# Tuning a nanobody against a DUF2470 protein

The target, a DUF2470 domain-containing protein from Balneatrix alpica: MAANSPSWQAVIEHMTADHADALLAYAQHYGQRPQAQQATLINMDLVHLELLVDGEKLRINLIAPLASLSDARPVLVKMAIEARSALNEQHVEKHVQQ

The starting nanobody: QVQLQESGGGLVQAGGSLKLSCTASGLTFFIDAEGWFRQIARKKREFVASIKIFSAKTNYLDSVKGRFIISRDDAKNTLYLQMNSLKPEDTAVYYCAATTKNNPLRSPEEFAYWGQGTQVTVSS

This is the structural model for those sequences.
Amino acid sequence: MAANSPSWQAVIEHMTADHADALLAYAQHYGQRPQAQQATLINMDLVHLELLVDGEKLRINLIAPLASLSDARPVLVKMAIEARSALNEQHVEKHVQQ
Amino acid sequence: QVQLQESGGGLVQAGGSLKLSCTASGLTFFIDAEGWFRQIARKKREFVASIKIFSAKTNYLDSVKGRFIISRDDAKNTLYLQMNSLKPEDTAVYYCAATTKNNPLRSPEEFAYWGQGTQVTVSS
Repeated sequence: MAANSPSWQAVIEHMTADHADALLAYAQHYGQRPQAQQATLINMDLVHLELLVDGEKLRINLIAPLASLSDARPVLVKMAIEARSALNEQHVEKHVQQ
Repeated sequence: QVQLQESGGGLVQAGGSLKLSCTASGLTFFIDAEGWFRQIARKKREFVASIKIFSAKTNYLDSVKGRFIISRDDAKNTLYLQMNSLKPEDTAVYYCAATTKNNPLRSPEEFAYWGQGTQVTVSS
């Protein structure tokens, strides 16, 4: 049981260690902090992420509530892809208008 | 603690298509990249394609670009390789591979988990 399911602490640590770029995208897009430079994941539950963004706490909603931590990966991946897509479209739009 | 299961191999005529699948099970949350390698007898495993899970960024062996498409269904925890315009030189055992490394190089040593392999044979 435990060997095939991640722990909350392990997920939180993994996201900060290996997916800091995704966390930053979450802060910029879902957290409406387009100027953010750094983000880490300090906590999460079935409905929120709690980030530390440039030294300030920021709570953001998951795009869908989780039934359990085992369901987190598809939601976190979808959020990362959607956030990057949205931020990239904003970047391209600014570049073209200049 | 991660198991990979390939399917979809077989015999196909040159110019044909095959789609390989690889389903992952076990403690898969920490897998950051997946890929396909292939092996012709008595040679080292050759990188074919990879995908980074959280970005969907792909990488391809030059000789398969435009013919092979790597993709994932995250909800099913399944990796795919669509192989089009197959050539006899694509004949090999194809392996699914996975790693916890964020930016793996293209070598087999970068990948910790492997499937059993599926034979693809392209006849002329």

The site is mostly helical. The nanobody's CDR1 loop meets target residues around Pro6, His14 and Arg73, while CDR2 reaches those around Met15, Leu76 and Val77. Numbering is sequential along each chain, with no antibody scheme.

All structures and binding effects here are computed estimates that still need experimental confirmation. Each mutant alters the nanobody and is compared with the reference, the best design so far.

## Mutant 1: F30L + S55R

Is the interaction likely to be reinforced by F30L + S55R? No, it is likely much undermined. In the reference, binder Phe30 rests against target Pro6, Ala10 and His14, while binder Ser55 only grazes target Arg84. The mutant has no reliable pose. Leucine may cover less surface than the ring, or the new arginine may repel Arg84.

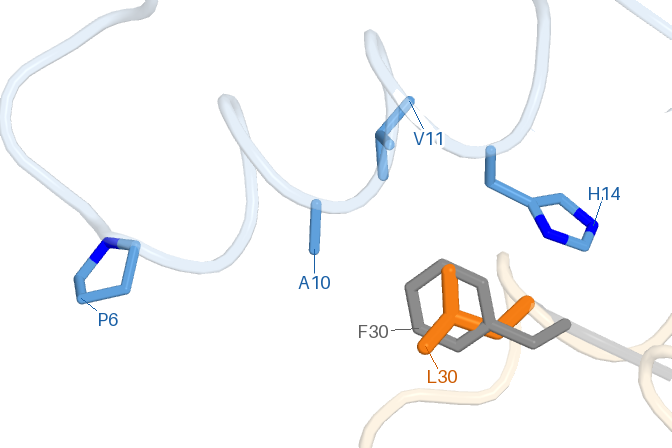
F30L beside target Pro6, Ala10, Val11 and His14, with the old side chain gray, the new one orange and target residues blue. Only one of the repeated predictions is pictured each time, with dashes for its possible hydrogen bonds; some don't hold up in repeat predictions, and the text doesn't count them.

## Mutant 2: L27V + T28E

Could L27V + T28E boost binding? No, it likely reduces it. Binder Leu27 lies along target Asn4, Ser5 and Pro6, and binder Thr28 hydrogen-bonds through its backbone to target Arg73. Valine may be too short to replace leucine. Glutamate looks a natural partner for Arg73, but the model settles on no arrangement that could show such a pairing.

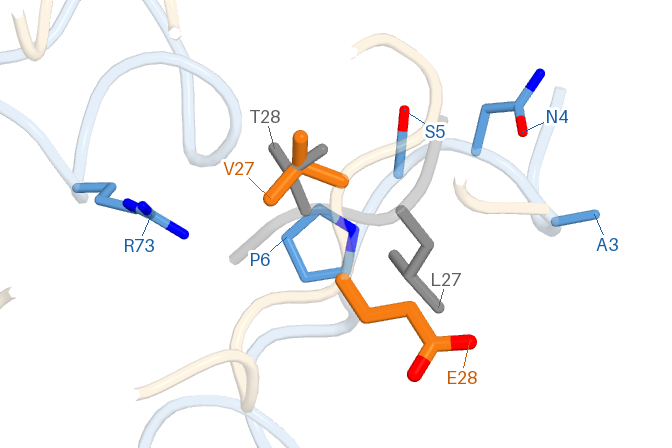
L27V + T28E overlaid on the earlier pose, near target Asn4, Ser5, Pro6 and Arg73.

## Mutant 3: L27D + F29N

How does L27D + F29N compare with the reference in predicted affinity? It falls far short. Binder Phe29 normally sits among target Val11, His14, Arg73 and Leu76. Putting small polar residues here and at binder position 27 removes two hydrophobic contact surfaces, which plausibly explains why the mutant cannot be placed with confidence.

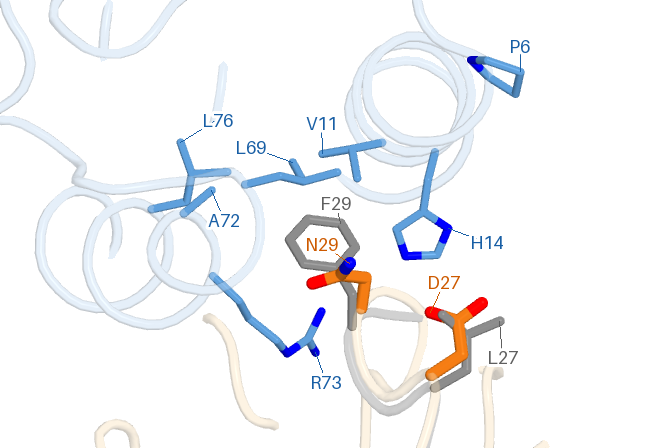
L27D + F29N with target Pro6, Val11, His14, Arg73 and Leu76.

## Mutant 4: L27S + A56W

Is L27S + A56W predicted to be a stronger binder? No, much weaker, and its position on the target is uncertain. Serine offers little to replace binder Leu27 against target residues 4 to 6. Meanwhile, binder Ala56 already touches target Ile81, so tryptophan may not have room. Either mutation could be responsible.

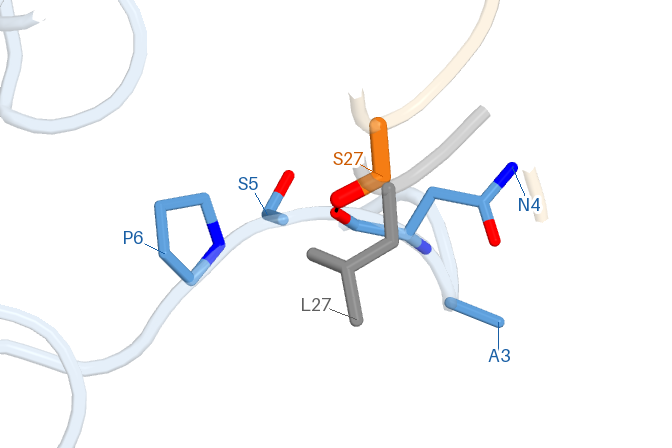
L27S beside target Ala3, Asn4, Ser5 and Pro6.

## Mutant 5: F29R + F54T

Does modelled binding go down after F29R + F54T? Yes, steeply, and no dependable pose remains. Binder Phe54 is another well-surrounded ring, contacting target Met15, His19, Leu76 and Val77. Threonine probably cannot fill that space, while arginine at binder position 29 would bring positive charge to a largely nonpolar patch beside target Arg73.

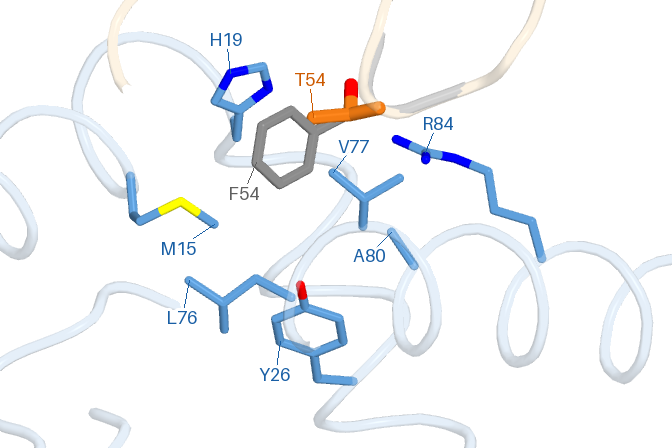
F54T overlaid on the earlier pose, among target Met15, His19, Leu76 and Val77.

## Mutant 6: F30G + D32N

Is F30G + D32N likely to strengthen the interaction? No, it likely weakens it. Binder Asp32 hydrogen-bonds to target His14 and His19 but lies near the similarly charged target Asp18. Asparagine removes that charge, while glycine strips away the ring at binder position 30 and loosens the loop. With no trustworthy pose, the two effects cannot be separated.

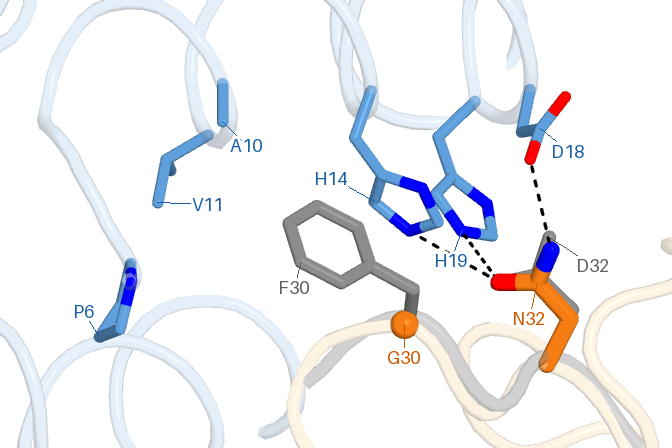
F30G + D32N with target Pro6, Ala10, His14, Asp18 and His19.

## Mutant 7: I53M + F54Y

Could I53M + F54Y raise the affinity? Yes, it likely does, and both mutations enter the reference. Binder Tyr54 keeps the ring's four packing partners and adds target Ala80, though the backbone hydrogen bond to target Arg84 is absent here. Binder Met53 only brushes target Arg73, Val77 and Ile81, whereas isoleucine sat against Val77. Binder Phe29 also gains target Ala72. Broader ring contact may explain the gain, but neither mutation is tested alone.

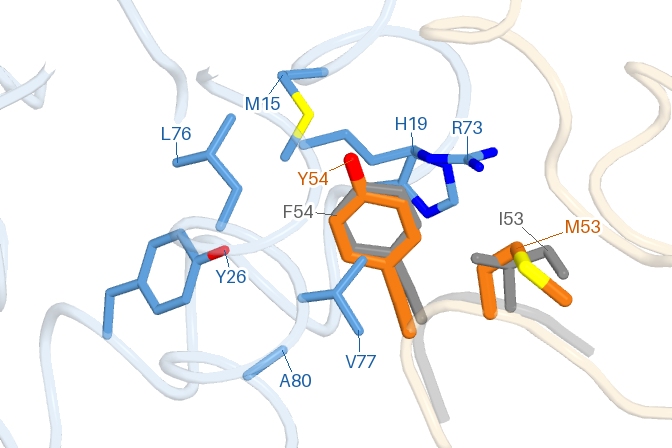
I53M + F54Y with target Met15, His19, Arg73, Leu76, Val77 and Ala80.

## Mutant 8: G26N + Y54E

Where does G26N + Y54E stand in predicted affinity? Far below the reference, with no convincing placement. Binder Gly26 hardly touches target Asn4, though glycine may matter for loop shape. The likelier problem is exchanging binder Tyr54 for a charged group, which is costly to bury against target Met15, Leu76 and Val77.

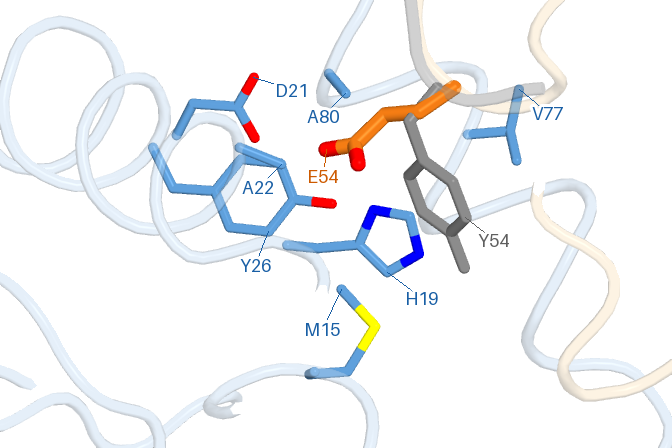
Y54E overlaid on the earlier pose, near target Met15, His19, Val77 and Ala80.

## Mutant 9: D32N + N102K

Is D32N + N102K expected to bind more strongly than the reference? Yes, much more strongly, and both mutations are carried forward. Binder Asn32 keeps the hydrogen bonds to target His14 and His19 and adds one to target Asp18, formerly a like-charged neighbor. In CDR3, binder Asn102 bonded to the backbone of Asp18; Lys102 instead bonds to the backbone of target Ala17 and lies against Asp18. Binder Asp74 also regains contact with target Val77.

Together, the mutations remove negative charge and add positive charge beside an acidic residue, a plausible source of the gain. This also suggests that F30G was the liability in mutant 6.

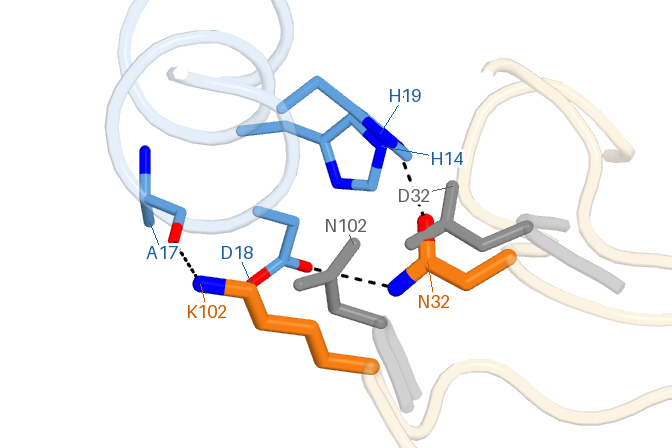
D32N + N102K with target His14, Ala17, Asp18 and His19.

## Mutant 10: Y54R + T100N

Does predicted binding drop with Y54R + T100N? Yes, sharply, leaving the pose unresolved. Binder Thr100 has only a glancing contact with target Asp18, whereas binder Tyr54 has its four main packing partners and, in this reference, the backbone bond to target Arg84. Arginine is large, but its charged, flexible side chain probably substitutes poorly for a ring.

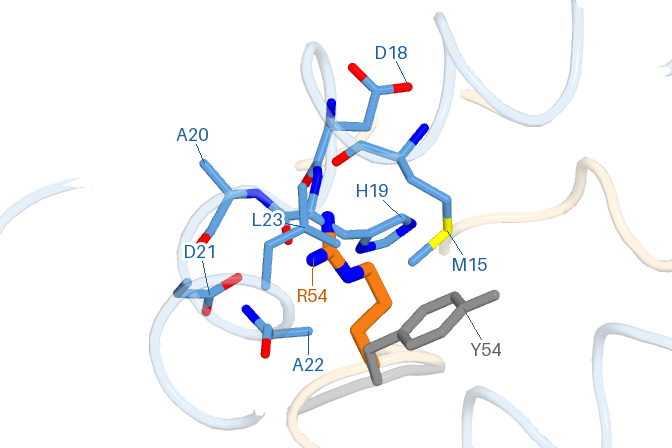
Y54R overlaid on the earlier pose, near target Met15, Asp18, His19 and Ala22.

## Mutant 11: M53I + Y54N

Is M53I + Y54N likely to reinforce the interaction? No, it likely undermines it severely, and no pose is credible. Binder Met53, which now rests on target Arg73, reverts to an isoleucine that the starting design accommodated. Suspicion therefore falls on binder Asn54, small and polar where a ring met target Leu76 and Val77.

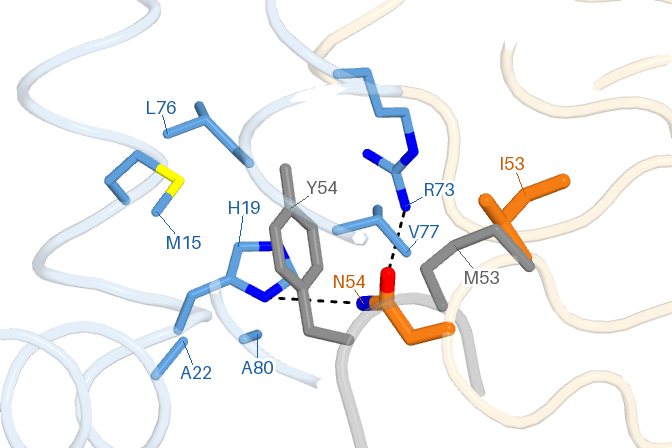
M53I + Y54N with target Met15, His19, Arg73, Leu76 and Val77.

## Mutant 12: G26A + F29I

Could G26A + F29I improve binding? No, it likely reduces it greatly. In the reference, binder Phe29 spans target Pro6, Val11, His14, Ala72, Arg73 and Leu76. Isoleucine packs against only Val11 and Arg73, with a backbone hydrogen bond to His14. Binder Ala26 makes no lasting contact.

The losses spread: binder Leu27 leaves target Ser5, and hydrogen bonds vanish from binder Asn32 to target His14 and from binder Asn77 to target Arg73. The ring may help seat the whole loop.

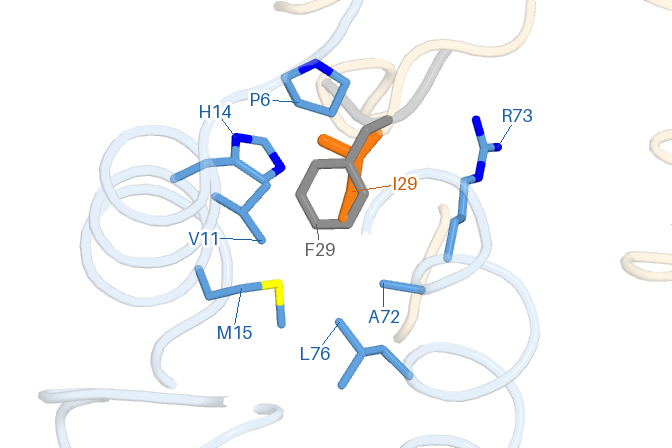
F29I among target Pro6, Val11, His14, Ala72, Arg73 and Leu76.

## Mutant 13: F29D + M53Y

How does the computed affinity of F29D + M53Y compare? It falls well short of the reference. The nanobody adopts a different pose, in which binder Asp29 forms a salt bridge with target Arg73. Binder Tyr53 rests on target Arg84 and bonds to it through the backbone, replacing methionine's contact with Arg73. An attractive charge pair apparently cannot repay the lost ring packing.

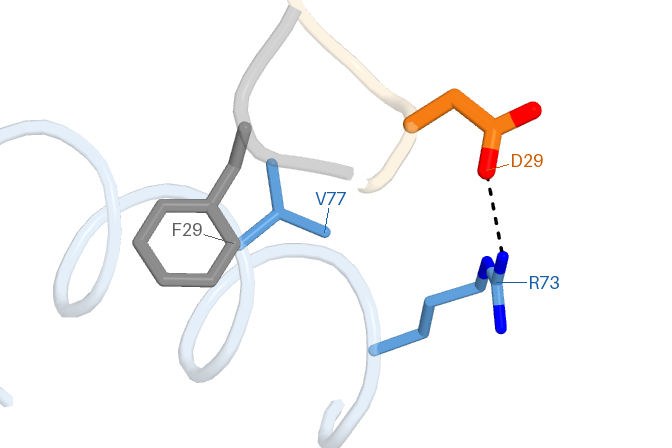
F29D near target Arg73 and Val77, with the old binder overlaid on the new pose.

## Mutant 14: T28W + F29I

Is T28W + F29I a stronger binder in the model? No, far weaker. Binder Trp28 keeps the backbone bond to target Arg73 and adds packing against Arg73 and target Pro74. Binder Ile29, however, misses target His14 and Leu76, and binder Asn32 again loses its bond to His14. That repeated loss points toward F29I, suggesting that hydrophobicity without the ring's shape is insufficient.

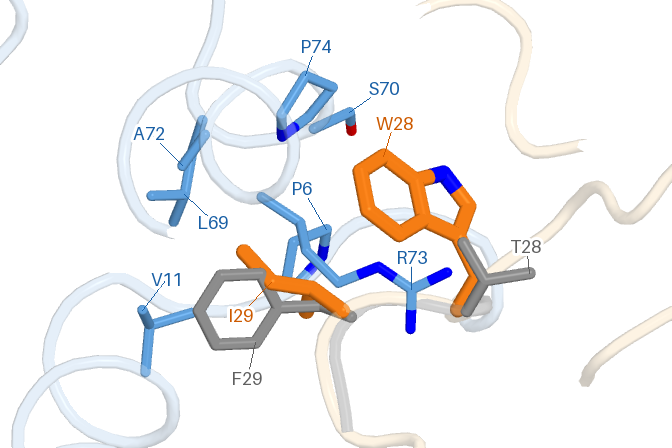
T28W + F29I with target Pro6, Val11, Ala72, Arg73 and Pro74.

## Mutant 15: F30L + N32L

Is binding expected to fall after F30L + N32L? Yes, heavily, and the model cannot place the nanobody reliably. Leucine's side chain cannot make the hydrogen bonds that binder Asn32 offers target His14, Asp18 and His19. Losing the ring of binder Phe30, which also touches His14, may compound the problem.

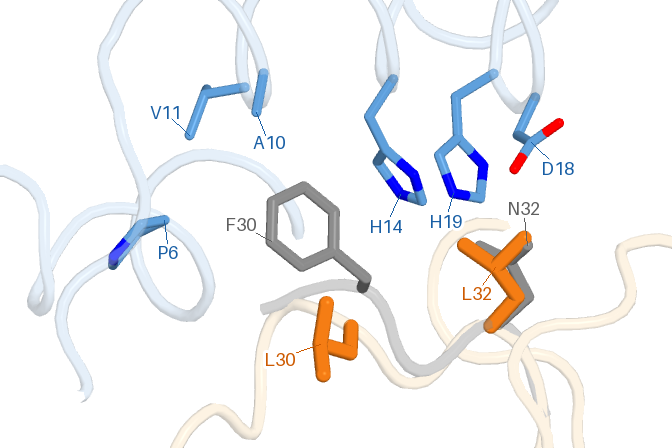
F30L + N32L overlaid on the earlier pose, near target Pro6, His14, Asp18 and His19.

## Mutant 16: Y54F + K102D

Is the interaction likely to gain from Y54F + K102D? No, it likely suffers badly. Binder Phe54 reproduces tyrosine's contacts, but binder Asp102 loses lysine's bond to target Ala17 and puts negative charge beside target Asp18. Elsewhere, binder Phe30 picks up target Val11 and binder Phe29 loses target Pro6. Charge repulsion is the most plausible cause, although the mutations come together.

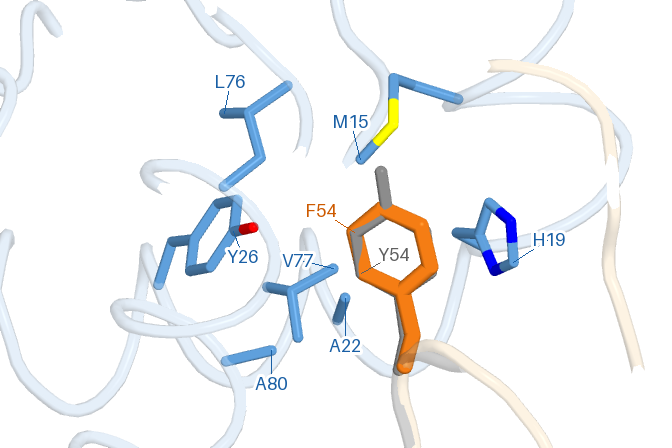
Y54F among target Met15, His19, Leu76, Val77 and Ala80.

## Mutant 17: Y54L + S55H

Could Y54L + S55H tighten binding? No, it likely weakens it greatly, with no secure pose. Leucine keeps binder position 54 hydrophobic but lacks a flat face for target Met15, His19, Leu76 and Val77. Histidine could also crowd target Arg84, which binder Ser55 scarcely touches, so the cause remains uncertain.

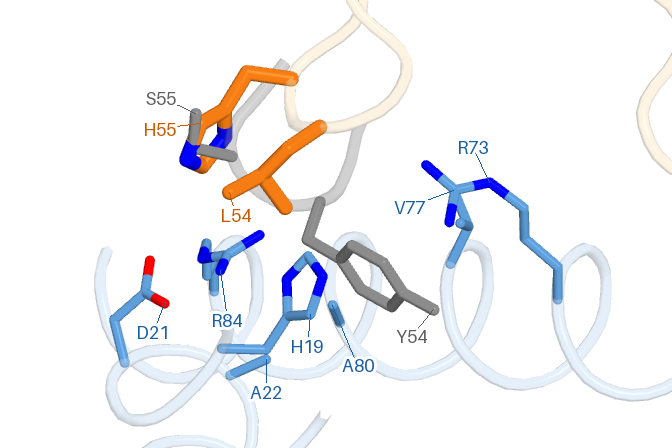
Y54L + S55H with target His19, Val77, Ala80 and Arg84.

## What the predictions favor

The best design is mutant 9, carrying D32N + I53M + F54Y + N102K: QVQLQESGGGLVQAGGSLKLSCTASGLTFFINAEGWFRQIARKKREFVASIKMYSAKTNYLDSVKGRFIISRDDAKNTLYLQMNSLKPEDTAVYYCAATTKKNPLRSPEEFAYWGQGTQVTVSS

It is predicted to bind far better than the starting nanobody, with moderate confidence in the modelled interface.

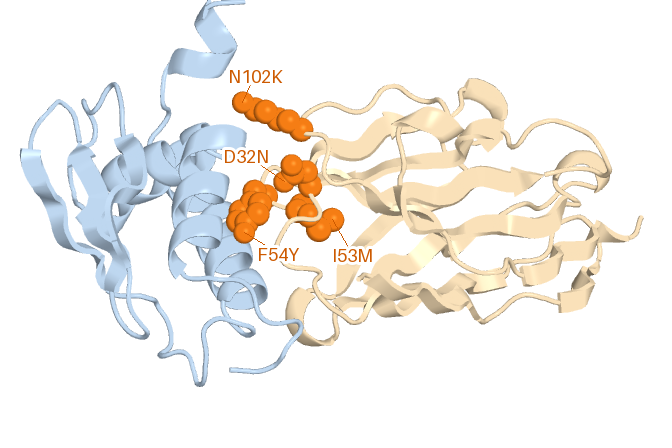
The final complex, with the target pale blue, the binder pale orange and side chains that differ from the start as orange spheres.

Because mutations always come in pairs, preferences at single positions are inferences. The predictions favor two aromatic anchors on the binder: Phe29 among target Val11, His14, Arg73 and Leu76, and tyrosine or phenylalanine at 54 against target Met15, His19, Leu76 and Val77. Every mutant with a nonaromatic residue at either position fares far worse.

Binder Leu27 and Phe30 appear worth keeping as hydrophobic cover around target Pro6. Target Arg73 is met by the backbones of binder Thr28 and Ile31, along with binder Met53 and Asn77.

Around target Asp18, the predictions favor a neutral hydrogen-bonding asparagine at binder position 32 and a positive lysine at 102. They argue against acidic residues facing Asp18, against leucine in that polar network, and against trading an anchoring ring for a salt bridge.